Scientist: The target is flagellar modification protein B from unclassified Planctomycetota, possibly one domain of it.

Target sequence: MMILCTICARGGSKGVPNKNIRELSGKPLIAHTIEQALSAKFIDRVVVSTDAEKIANIASQYGAEVPFLRPQSLATDDAPKLPVVKHAVKFYIENLKFTPDYVIDLDPTSPLRTLEDIERSLTLIMNDSGCDSVITGYRSNKNPYFNMVEINSEGFADLCKKTDDRICRRQDAPVVYAMNASIYVWKTDVLFQQAEIISGKVKFVEMPENRSIDIDSETDFRLVELLLEERHKQ

Starting minibinder: MDEEFEAELEREFAEASSTLEFLAIASQLAAYLLDIKDREEKERLVDIYLRVLRKYYPKFQGEESFEQYRRHFIRRVLR

Folding the sequences together gives this model.
Amino acid sequence: MMILCTICARGGSKGVPNKNIRELSGKPLIAHTIEQALSAKFIDRVVVSTDAEKIANIASQYGAEVPFLRPQSLATDDAPKLPVVKHAVKFYIENLKFTPDYVIDLDPTSPLRTLEDIERSLTLIMNDSGCDSVITGYRSNKNPYFNMVEINSEGFADLCKKTDDRICRRQDAPVVYAMNASIYVWKTDVLFQQAEIISGKVKFVEMPENRSIDIDSETDFRLVELLLEERHKQ
Amino acid sequence: MDEEFEAELEREFAEASSTLEFLAIASQLAAYLLDIKDREEKERLVDIYLRVLRKYYPKFQGEESFEQYRRHFIRRVLR
């Protein structure tokens, strides 16, 4: 059984300049994710997909493979994740003669995941022949049936989703989850058949909200650093 | 055989004209070395690889980071 881990990190960022190489608790942000992947004995190969040579250099220094630079067509601000992952996996199959059975993608801007979170996600898909992919996230306090609205073309608000029954309290609403974009797992053959992240039979691994922070701002960096410091005290 | 391996590594790294070419060579060698089943042979070839790599690493990655790369490489390949 062969497992390829992809870490997708482009050089451009809008919220925090040079986010992936900015120092967080004494090492570049991306290095936290690289080290997590390399410490997992069940991961055979770790690749960083990037369009930026400086990110490629840092990734290699921390032990990740960078056998290509990401094509510019896949490095735009609106480039979807799935084509980026497919490109990396296709390169390993065709150019490096390495055919993974499973692909794990780890988002470098969500660094608070643990090895257990990764292992649970892999185990879930391995133990279910009917499962096409796995995503992670947390139970949401915001709920499209109760306290999330859309604004229509006339400027008026209404709930994102409605049911036949009136919902007066949050506990009466259907349980919903927020994706945290931290861990994705696919069966390799399914990956190449999918056009969208949520397609086919997807299973969900719940992570706590405090391990689900995606870094988009200076405030996010400071919060993540605090949480890492608290983890090391324990 | 070890001398032929070393000579081929020297040629490939000396001919690399970019960081990407350097990283591609290193990635292919990591795959090759991972697949070696005989532990003593693997250790010998890893030693040769790292000795040759040390000569070319500063040109593409800077002098200071070689030891960090070496530690991660050994942990992955010789585990």

All structures and binding outcomes here are computed, not measured.

May I ask whether p.Phe60Ile in the binder is bad news for binding?

Colleague: It is predicted to be neither good nor bad, so the starting design stays. Phe60, in the binder's third helix, only grazes the target's Asn57. The mutant has no reliable modelled placement, so contacts cannot explain the tie.

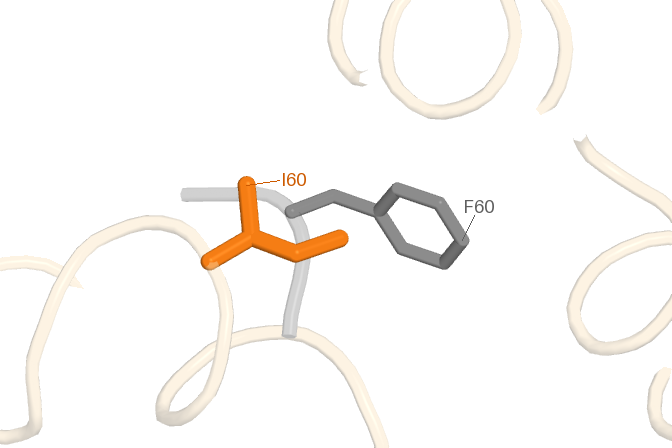
The p.Phe60Ile site, with the old side chain gray and the new one orange; target residues, blue in close-ups, are too distant to appear here. Here and below, any dashes link polar atoms that lie close in one sampled model; a bond that most other predictions lack is treated as absent in the text.

Scientist: Briefly: p.Thr19Asn and binding?

Colleague: A large predicted improvement, and this becomes the best design so far. In the binder's second helix, Thr19 rests against the target's Glu53 and hydrogen-bonds to it. Asparagine keeps that and also bonds to the target's Asn57, plausibly because its amide can both donate and accept. Elsewhere, binder Gln28 settles against target Leu96.

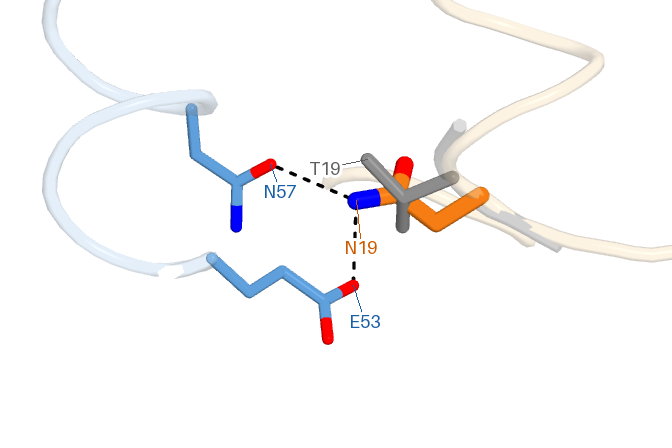
The p.Thr19Asn change with target Glu53 and Asn57.

Scientist: Would p.Tyr69Leu make the binder better?

Colleague: Probably not; it looks far worse, and tyrosine stays. Tyr69, in the fourth helix, lies against the target's Ser60 and Gln61, which the smaller leucine hardly reaches. Binder His72 also loses a hydrogen bond to the backbone of target Gln61. Binder Arg76 gives up its salt bridge to target Glu65, leaves target Arg45 and bonds to the backbone of target Asp44. The ring may help seat this whole helix.

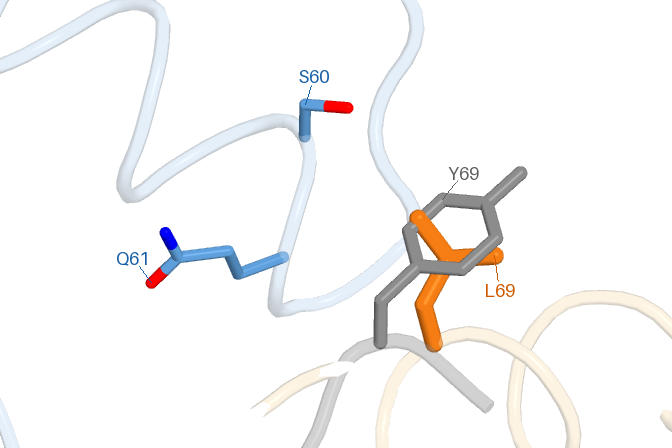
The p.Tyr69Leu change with target Ser60 and Gln61.

Scientist: Does p.Tyr57Phe make this binder stickier to the target?

Colleague: No, it is predicted to be much less sticky, and is dropped. The binder's Tyr57, in the third helix, just brushes the target's Gln61, while phenylalanine makes no lasting contact. Only the hydroxyl is removed, so it appears to matter, but such a faint contact does not explain so large a loss.

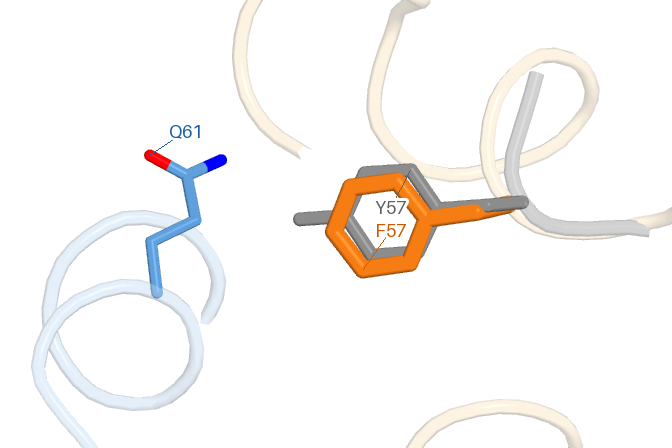
The p.Tyr57Phe change with target Gln61.

Scientist: Suppose p.Gln61Asn is introduced into the binder. What happens to its binding?

Colleague: It is expected to weaken sharply, so glutamine remains. From the third helix, the binder's Gln61 leans on target Asn57 and hydrogen-bonds to both that residue and the target's own Gln61. Asparagine has the same amide on a shorter arm and only skims them, suggesting that reach matters. Hydrogen bonds from binder Asn19 to target Glu53 and from binder His72 to the target backbone also disappear.

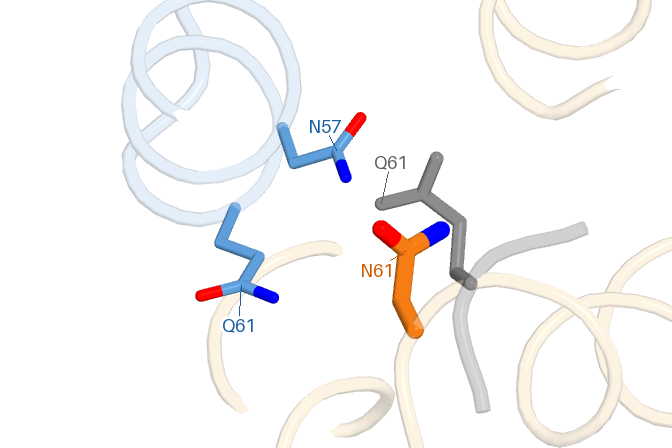
The binder's p.Gln61Asn change with target Asn57 and Gln61.

Scientist: Is p.Ser27Asn bad news for binding?

Colleague: Yes, very bad news in the predictions, and it is not kept. Ser27, in the second helix, nestles against the target's Glu65 and Pro67 and hydrogen-bonds to the backbone of Val66 between them. The mutant cannot be placed with confidence, but my inference is that asparagine is too bulky this close to the target loop.

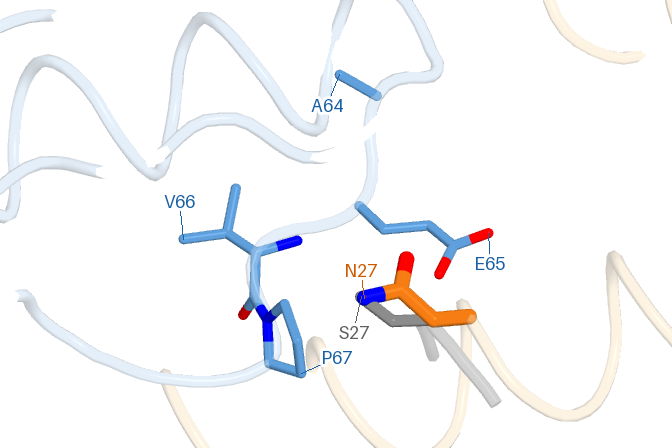
The p.Ser27Asn change with target Ala64, Glu65, Val66 and Pro67.

Scientist: In brief: p.Ser27Glu and binding?

Colleague: It severely impairs predicted binding, so serine stays. Again there is no trustworthy arrangement to compare with serine's close fit. Glutamate would bring negative charge near the target's Glu65, but neutral asparagine also does poorly, so size or loss of the hydroxyl's backbone bond is the likelier shared cause.

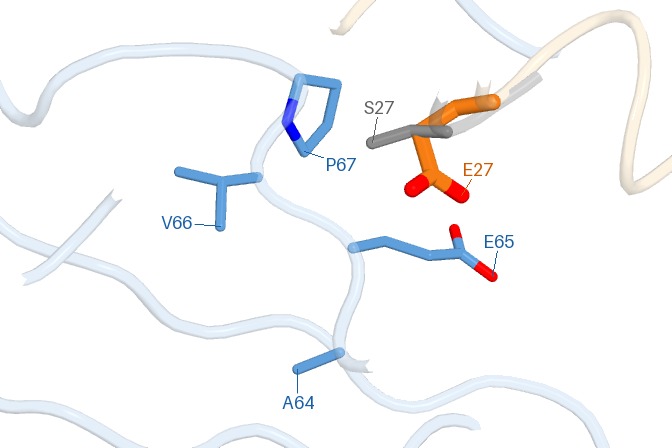
The p.Ser27Glu change with target Ala64, Glu65, Val66 and Pro67.

Scientist: Would p.Asn19Met make a better binder?

Colleague: Probably not; it looks much worse than the best design so far, which keeps Asn19. Methionine is longer and largely nonpolar, and cannot reproduce the amide's hydrogen bonds to the target's Glu53 and Asn57. That may account for the loss, though where this mutant sits is uncertain.

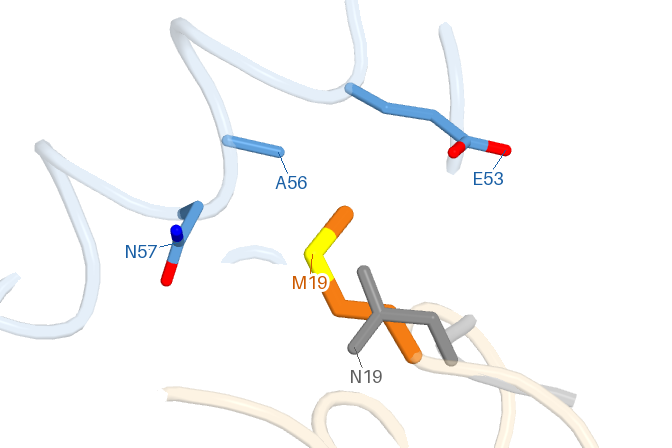
The p.Asn19Met change with target Glu53, Ala56 and Asn57.

Scientist: Does p.Gln28Glu make the binder stickier?

Colleague: No, it is modelled as about equally sticky, and is not carried forward. Gln28, in the second helix, rests on the target's Leu96, whereas glutamate only lightly meets target Leu96 and Arg45. It forms no salt bridge with that arginine. Binder Arg76 is no longer near the like-charged Arg45, so small gains and losses may cancel.

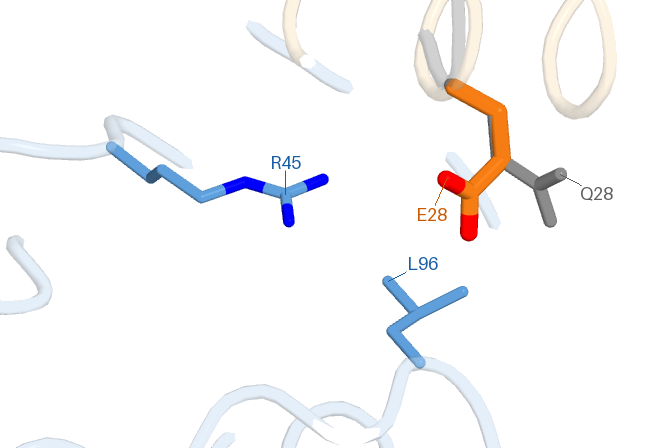
The p.Gln28Glu change with target Arg45 and Leu96.

Scientist: Suppose the binder carries p.His72Ile. What happens then?

Colleague: Predicted binding weakens greatly, so histidine is retained. His72, in the fourth helix, sits against the target's Tyr62 and hydrogen-bonds to target Glu35 and the backbone of target Gln61. Isoleucine still meets Tyr62, but its side chain cannot hydrogen-bond. Covering the tyrosine is apparently not enough without the polar contacts.

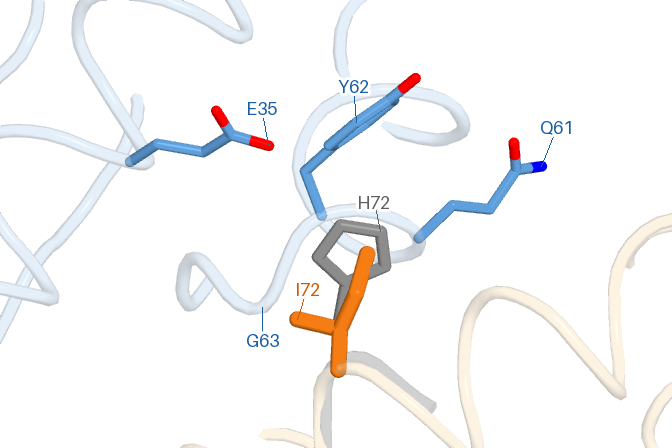
The p.His72Ile change with target Glu35, Gln61, Tyr62 and Gly63.

Scientist: May I ask whether p.Leu23Tyr is bad news for binding?

Colleague: Yes, the predicted loss is large, and leucine stays. Leu23, in the second helix, makes a nonpolar contact with the target's small Ala56. The tyrosine mutant yields no dependable bound structure. Its long, rigid ring may simply lack room between the binder and target helices.

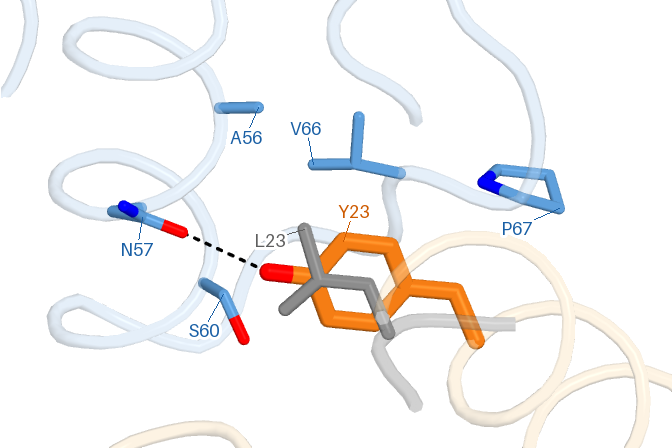
The p.Leu23Tyr change with target Ala56, Asn57, Ser60, Val66 and Pro67.

Scientist: Briefly: p.Ala16Leu and binding?

Colleague: It improves predicted binding, and joins Asn19 in the best design so far. Position 16 lies in a binder loop, where neither alanine nor leucine keeps in contact with the target, so contacts do not explain the gain. Leucine might steady the binder's own fold, but that is conjecture.

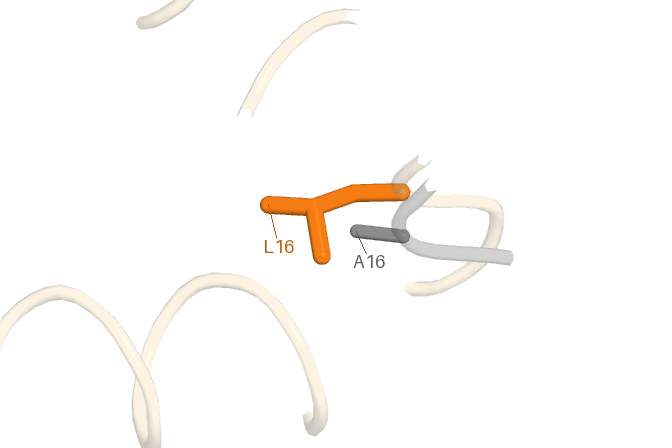
The p.Ala16Leu change, with no target residue near enough to draw.

Scientist: Would p.Ala30Arg make the binder better?

Colleague: Probably not; it looks about unchanged, so alanine remains. Ala30, in the second helix, has no persistent target partner, while arginine reaches the target's Gly63 and hydrogen-bonds to its backbone. Binder Ser65 gains a bond to target Gln61. Meanwhile, binder Arg76 trades its contact and salt bridge with target Glu65 for backbone bonds to target Leu38 and Ile43. The new interactions may merely repay the lost ones.

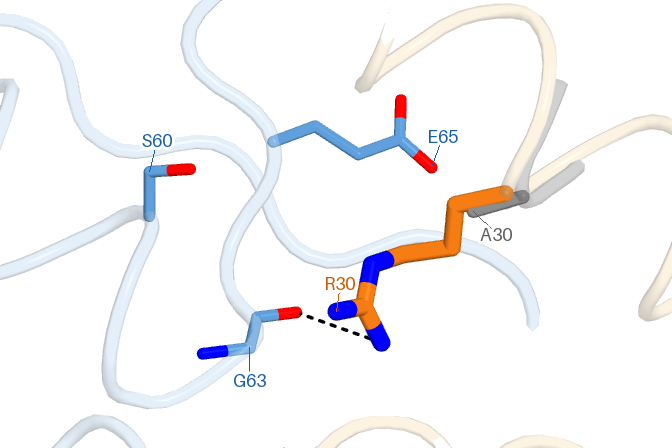
The p.Ala30Arg change with target Ser60, Gly63 and Glu65.

Scientist: Does p.Leu20Gln make this binder stickier?

Colleague: Yes, it is predicted to be stickier, and becomes the best design so far. Leu20, in the second helix, lies against the target's Phe68. Glutamine preserves that contact, also meets target Leu69 and hydrogen-bonds to the backbone of target Val66. It seems to suit a loop that offers both nonpolar side chains and accessible backbone.

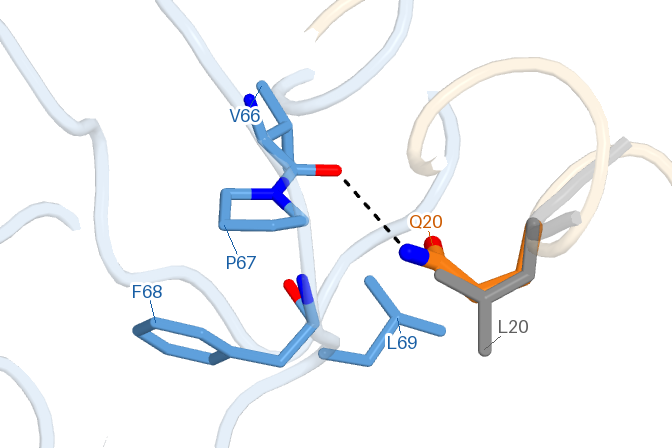
The p.Leu20Gln change with target Val66, Pro67, Phe68 and Leu69.

Scientist: Suppose p.Asn19Gln is introduced. What happens to binding?

Colleague: It is expected to weaken greatly, so Asn19 is kept. Glutamine still touches the target's Glu53 and bonds to its Asn57, but loses the hydrogen bond to Glu53. The bond between binder Gln61 and target Gln61 also goes, although binder Gln20 gains one to the backbone of target Pro67. The extra length probably misplaces the amide.

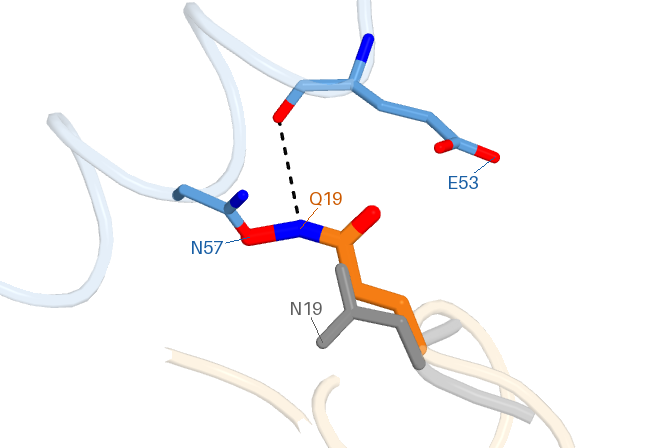
The p.Asn19Gln change with target Glu53 and Asn57.

Scientist: Is p.Ala31Glu bad news for binding?

Colleague: Yes, it is predicted to be far worse, and is set aside. Ala31, in the second helix, tucks against the target's Arg45. Glutamate could in principle pair with that arginine, but the mutant finds no convincing placement. There may be too little space for a larger, charged side chain.

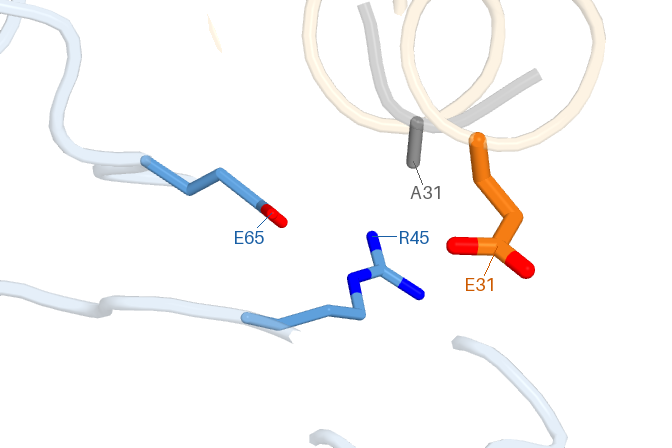
The p.Ala31Glu change with target Arg45 and Glu65.

Scientist: Which design is best overall?

Colleague: The one combining p.Ala16Leu, p.Thr19Asn and p.Leu20Gln. It is predicted to bind far better than the start, with a confidently modelled interface.

Final sequence: MDEEFEAELEREFAELSSNQEFLAIASQLAAYLLDIKDREEKERLVDIYLRVLRKYYPKFQGEESFEQYRRHFIRRVLR

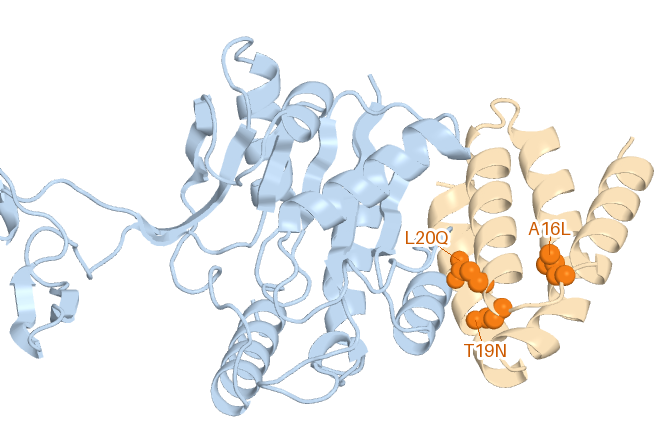
The whole final complex, with the target pale blue, the binder pale orange and side chains that differ from the start as orange spheres.

Scientist: What does this target want from a binder?

Colleague: The predictions favor polar side chains of well-matched length facing the target helix that carries Glu53, Asn57 and Gln61: asparagine at binder position 19 and glutamine at 61. Along the target loop from Glu65 to Leu69, they favor binder Gln20 and Ser27, both bonding to the backbone of Val66. Compact nonpolar binder residues fill in nearby, with Leu23, Ala24 and Ala31 against target Ala56, Pro67 and Arg45, respectively.

On the binder's fourth helix, the favored arrangement has aromatic Tyr69 against target Gln61, and His72 lying on target Tyr62 while bonding to target Glu35. Binder Gln68 also bonds to that tyrosine and binder Arg76 pairs with target Glu65, though no mutant tests either directly. Leucine at binder position 16 and tyrosine at 57 are favored for reasons the contacts leave open.

The predictions argue against enlarging binder residues 23, 27 or 31, lengthening 19, shortening 61, replacing the ring at 69 with leucine, or removing the polar groups at 57 and 72. Added charge at 28 or 30 brings no predicted benefit.